The target is a putative Se/S carrier protein-like domain-containing protein from Vagococcus, possibly just one domain of it.

Target sequence: MNEYYLLSFDSTHQAIKSETLLKGTDYTFRLIPTPGEITAGCGLTLKTEQDVHAIVDFLKERSITWHGLYQVISESGTKVYQEIK

Starting binder: SLSRKEILDIADSLFERAVEFVEDGYADQFFNVLKDFFKDDEELYEKMVEAVEKFMKNKDEEELREKAREIVLKYYKKHGQ

Backbone model:
């Protein structure tokens, strides 16, 4: 079962700053081009297969804001994007 | 305000995203990322695009890293914060 999380940002500055902060941690993530299926303020989106809430808490403590949080699940070759409030 | 170290970390991150997006065939998407990053300074945007386009041709990562650092340092010196 393939599932992962996406965190979109309101600006490129927030996305890049998030990357610089997360590189100092053991969290796993990548910045990818923002998929067309989600809403964002910029073209960089964080992708992770680990518990995204740990990443969100870490960024929140450091005054990073984001646009939206999504779970992506592959079912029968079709991706389903679910916004997590 | 950001320290010099923090600014260089930002430049290095932007450099790494440039290399990765170019290698994965997403150069156009990365130019849009740069447009947002440098929205307040068209001159620095154009210089950064030129540096990435040169990298696409010669694949000189060290040159791109140094240019990204120079441009991002100038950006924060001019615009602060």
């Amino acid at each position: 079962m393939n599932e992962y999380y996406l965190l979109s940002f309101d600006s490129t500055h927030q996305a890049i700053k998030s990357e610089t902060l997360l590189k100092g941690t053991d969290y796993t993530f990548r910045l990818i081009p923002t998929p067309g299926e989600i809403t964002a303020g910029c073209g960089l989106t964080l992708k992770t297969e680990q518990d995204v809430h740990a990443i969100v808490d870490f960024l929140k403590e450091r005054s990073i804001t984001w646009h939206g949080l999504y779970q992506v699940i592959s079912e029968s070759g079709t991706k389903v994007y679910q916004e997590i409030k | 305000s950001l320290s010099r170290k923090e600014i260089l970390d930002i430049a290095d991150s932007l450099f790494e995203r440039a290399v990765e997006f170019v290698e994965d065939g997403y150069a156009d998407q990365f130019f849009n990322v740069l447009k947002d990053f440098f929205k307040d300074d068209e001159e620095l945007y154009e210089k950064m695009v030129e540096a990435v386009e040169k990298f696409m041709k010669n694949k000189d990562e060290e040159e791109l890293r140094e240019k990204a650092r120079e441009i991002v340092l100038k950006y924060y010196k001019k615009h602060g914060q």

All structures and binding outcomes here are computed, not measured in experiments.

The first mutant, R17->M/F21->V, is predicted to weaken binding greatly, and no reliable pose emerges. On binder helix 1, R17 forms a salt bridge with target E19, while F21 rests against target P33 and L44. Methionine lacks the charge and valine the reach, so either loss could matter.

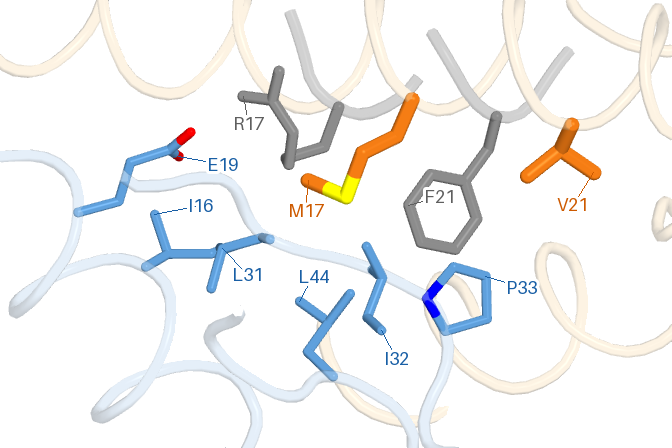
R17->M/F21->V near target E19, L31, P33 and L44, with old side chains gray, new ones orange and target residues blue. Here and below, any dashes link polar atoms that lie close in one sampled model; only those that persist from model to model count as bonds in the text.

With E20->D/F37->L, predicted affinity falls. Binder E20 only grazes target L31, but F37, on helix 2, lies against target T12 and H13 and hydrogen-bonds to H13 through its backbone. Leucine keeps only the T12 contact, and binder S13, L14 and Y75 also lose contacts. The starting binder remains the working design.

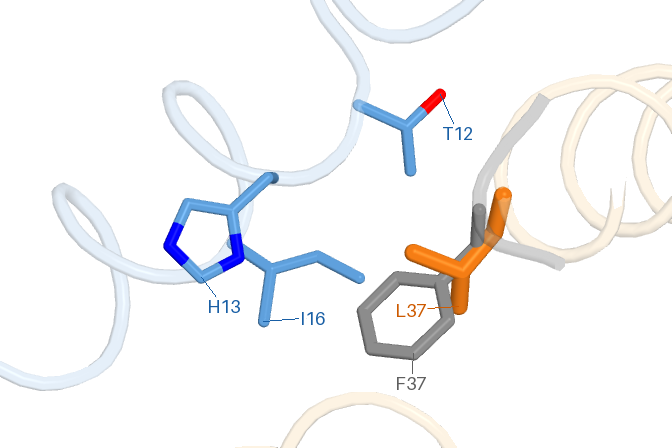
F37->L beside target T12, H13 and I16.

L14->E/E20->I is expected to reduce affinity sharply, leaving the pose uncertain. Binder L14 sits against target I16, a nonpolar neighbor that probably suits a carboxylate poorly, though the second change may contribute.

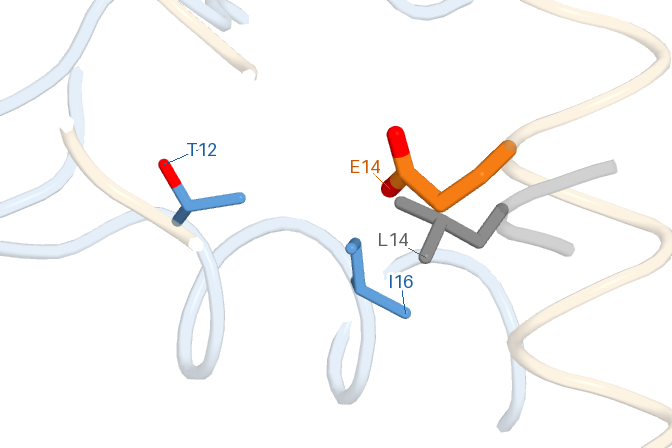
L14->E near target T12 and I16.

S13->Q/E20->L is a far poorer predicted binder, with no dependable placement. The small binder S13 hydrogen-bonds to target E19. Glutamine may be too long for that space, but its effect cannot be separated from that of the new leucine.

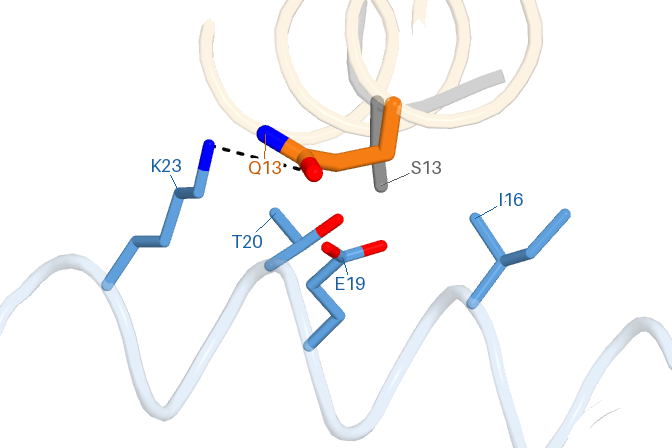
S13->Q among target I16, E19, T20 and K23.

F21->W/D36->S is predicted to weaken binding. Tryptophan keeps the contacts with target P33 and L44, adds I32 and hydrogen-bonds to the L31 backbone. On binder helix 2, however, serine keeps one hydrogen bond to target T12 while losing aspartate's packing and its bond to the T12 backbone. That loss may outweigh the gains.

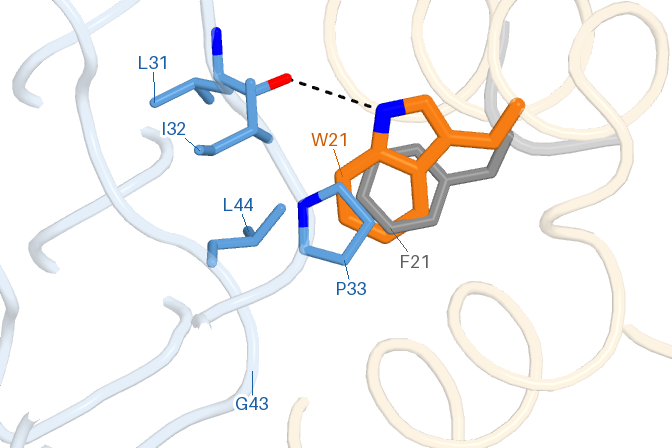
F21->W beside target L31, I32, P33 and L44.

Predicted affinity falls for E20->K/D36->N. Asparagine adds hydrogen bonds to the backbone of target D10 and G41 and packs against C42 instead of T12, while lysine makes no lasting contact. These contacts do not explain the decline.

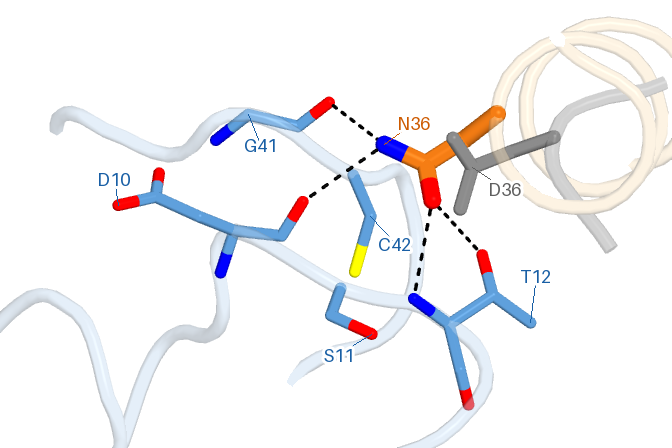
D36->N near target D10, T12, G41 and C42.

D9->Y/D36->Y is expected to reduce affinity greatly and yields no trustworthy pose. Binder D9 touches target T20, and D36 bonds to target T12. A bulky ring could crowd either site.

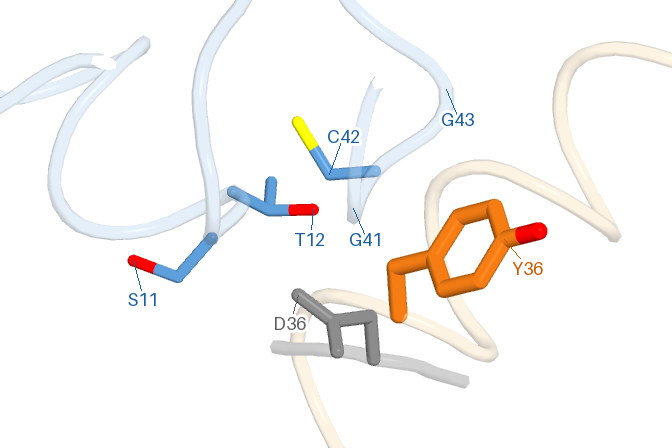
D36->Y near target T12, G41, C42 and G43.

V33->A/D36->N is expected to enhance affinity and becomes the working design. On binder helix 2, alanine gives up valine's packing against target T12 and G43, keeps L44, and gains a backbone hydrogen bond to T12. Asparagine bonds to the backbone of target D10, T12 and G41 and packs against both T12 and C42. Unlike aspartate, its amide can donate hydrogen bonds to backbone carbonyls. Since the same asparagine lost ground alongside E20->K, context seems to matter, and alanine may let the helix settle closer.

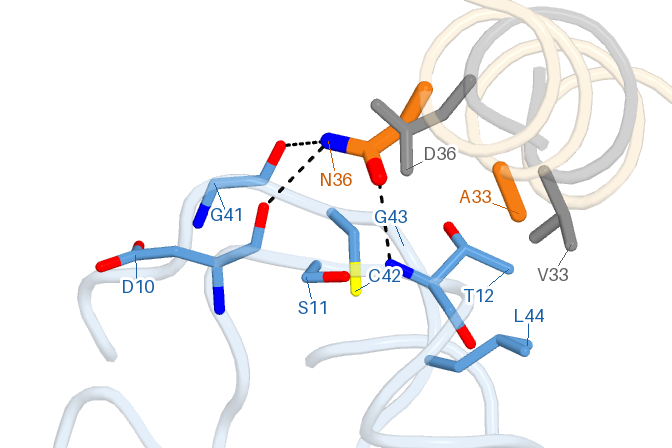
V33->A/D36->N beside target D10, T12, G41, C42 and L44.

For N32->D/N36->V, predicted affinity falls steeply. Valine still touches target T12 and C42, but its side chain cannot make asparagine's hydrogen bonds, a likely cost. Binder position 32 also loses its faint contact with target G43.

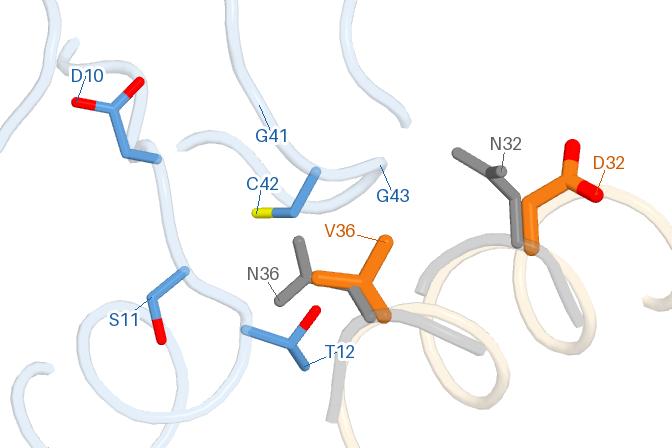
N32->D/N36->V near target D10, T12, G41, C42 and G43.

N36->L/F37->N is a much poorer predicted binder, and the pose shifts. Leucine trades the hydrogen bonds at binder position 36 for packing against target T34, C42 and G43. The new N37 bonds to target T12 and the G43 backbone but leaves H13, and binder E16 loses its salt bridge with target K23. Reversing the polar and nonpolar character of these neighbors appears to unseat the binder.

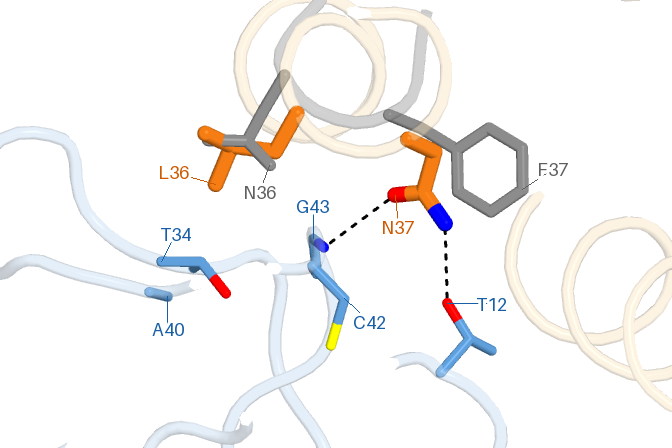
N36->L/F37->N near target T12, T34, C42 and G43, with the old binder laid onto the new pose.

F15->A/Q29->N is predicted to strengthen binding, and both changes join the working design. On binder helix 2, the shorter N29 packs against target P33, which glutamine only brushed, and binder F21 gains contact with target L31. Position 15, on helix 1, has no steady target contact either way, so any effect there is probably indirect. Neither change can take the credit alone.

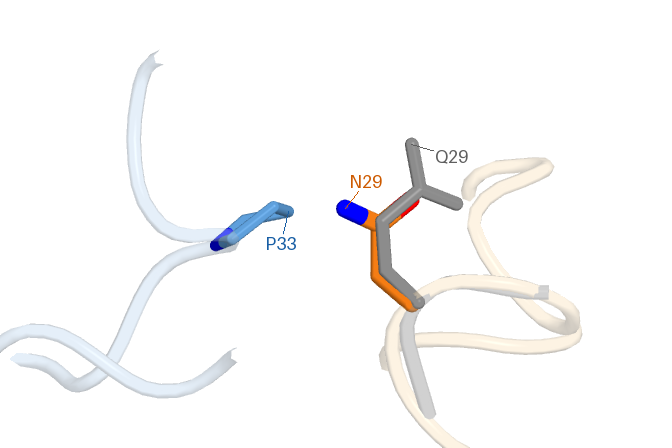
Q29->N beside target P33.

Predicted affinity drops sharply with F21->L/F37->H, and the pose becomes unreliable. Binder F21 spans target L31, I32, P33 and L44, while F37 covers target T12 and H13. The smaller leucine and more polar histidine may not supply the same broad nonpolar surfaces.

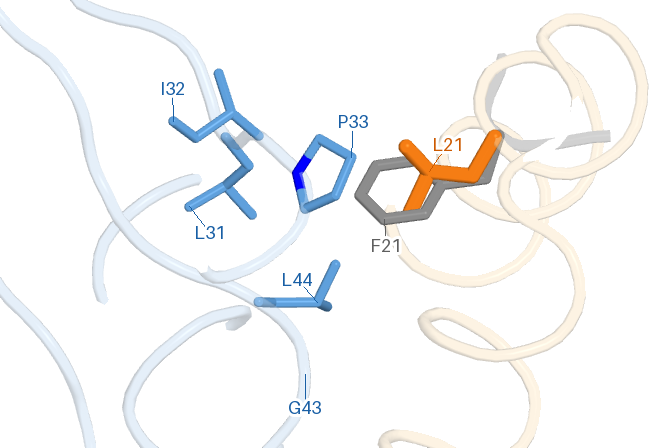
F21->L near target L31, I32, P33 and L44.

K47->Q/K59->R leaves predicted affinity about the same and is not carried forward. Neither position, on binder helix 3 and in a loop respectively, holds a contact with the target before or after.

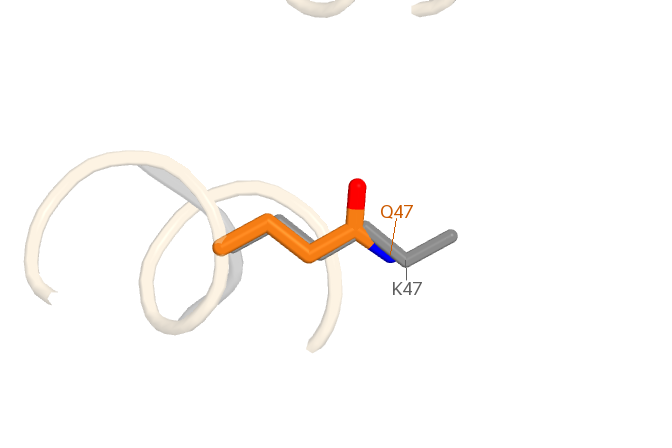
K47->Q, with no target residue close enough to be drawn.

S13->F/K39->S is expected to reduce affinity. In the working design, binder S13 only skims the target, whereas phenylalanine packs against target I16, E19, L31 and L44. Binder N29 and N32 gain contacts too, but D9 leaves target T20 and E16 loses its salt bridge with target K23. The ring may wedge helix 1 away from the target helix. Binder loop position 39 makes no steady contact.

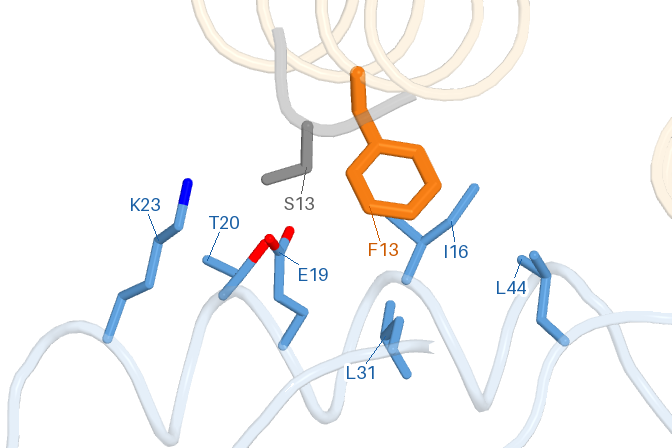
S13->F among target I16, E19, T20, K23, L31 and L44.

S13->F/E61->K is predicted to weaken binding greatly. The ring finds the same partners, while binder D9 and L14 lose their hold on target T20 and I16. Position 61, on binder helix 4, stays off the interface.

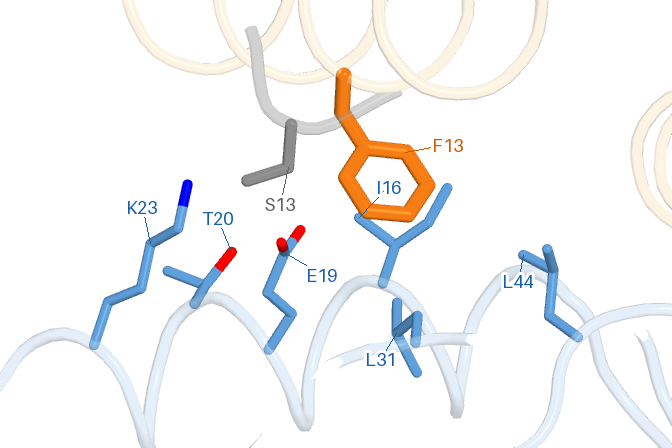
S13->F near target I16, E19, T20 and L31.

S13->F/E50->A is also a far poorer predicted binder. Binder F37 picks up target I16, but the D9 and L14 contacts disappear again. Position 50, on binder helix 3, has no steady target partner, which points toward the shared phenylalanine.

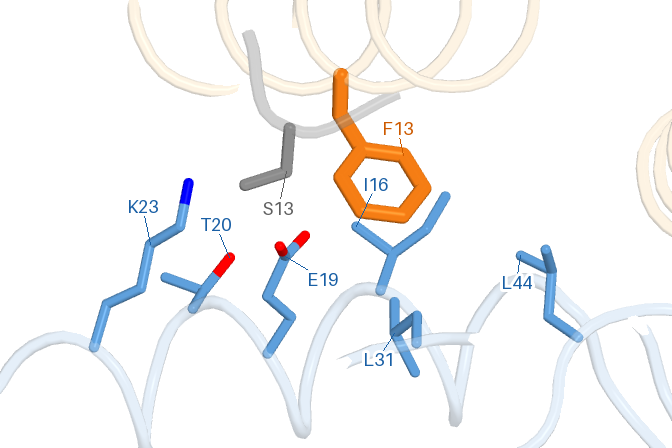
S13->F beside target I16, T20, L31 and L44.

With S13->F/E23->R, predicted affinity falls a long way. Binder position 23, on helix 1, engages the target with neither side chain. The ring packs as before, and the links from binder D9 to target T20 and from binder E16 to target K23 are lost.

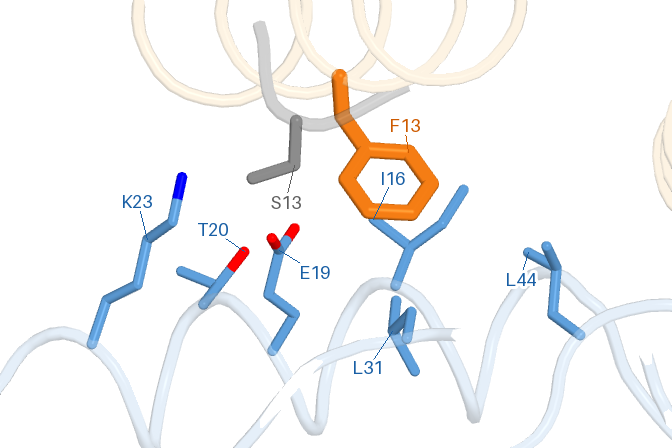
S13->F near target I16, E19, T20 and K23.

S13->F/E62->K is expected to reduce affinity, though less severely. The same two links break, and position 62, on binder helix 4, makes no steady contact. Every mutant with F13 loses ground and the contact with target T20, suggesting that the ring displaces more than it adds. The contacts do not explain why the penalties differ in size.

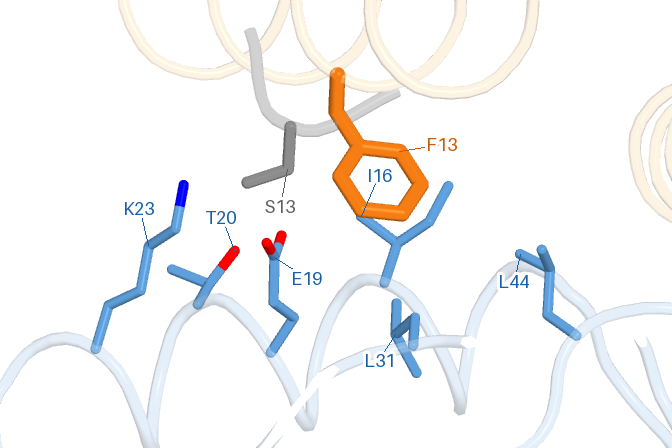
S13->F beside target E19, T20, K23 and L44.

The best design overall carries F15->A/Q29->N/V33->A/D36->N. It is a far better predicted binder than the start, and its modelled interface is confident.

Final binder: SLSRKEILDIADSLAERAVEFVEDGYADNFFNALKNFFKDDEELYEKMVEAVEKFMKNKDEEELREKAREIVLKYYKKHGQ

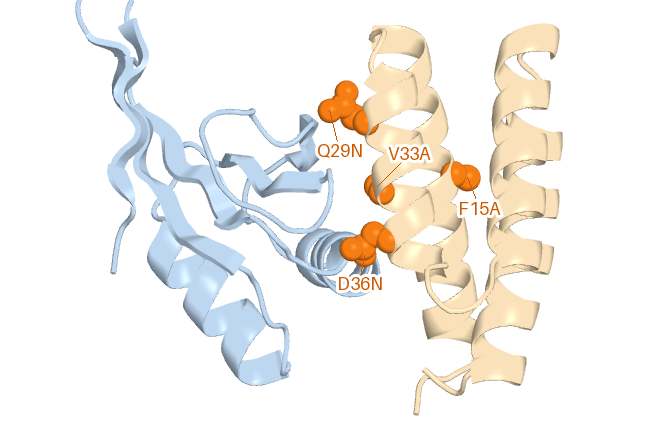
The whole final complex, with the target pale blue, the binder pale orange and side chains that differ from the start as orange spheres.

Against this target, the predictions favor a small residue at binder position 33 paired with asparagine at 36, which together hydrogen-bond to target T12 and the loop backbone at D10 and G41. They favor phenylalanine at binder position 21, over target L31, I32, P33 and L44, and at 37, against target T12 and H13. Binder Y75 and Y76 also meet H13, while Y26 and N29 meet P33, the latter favored together with A15. Along binder helix 1, the preferred pattern is nonpolar I10 and L14 against target I16, a small S13, and salt bridges from binder R17 to target E19 and from binder E16 to target K23.

The predictions disfavor bulk at binder position 13, charge at 14, nonpolar or large side chains at 36, and smaller or more polar replacements for F21 and F37. Every mutant replacing binder E20 also fares worse, despite that residue's faint contact. Because all changes come in pairs, these single-position preferences remain inferences.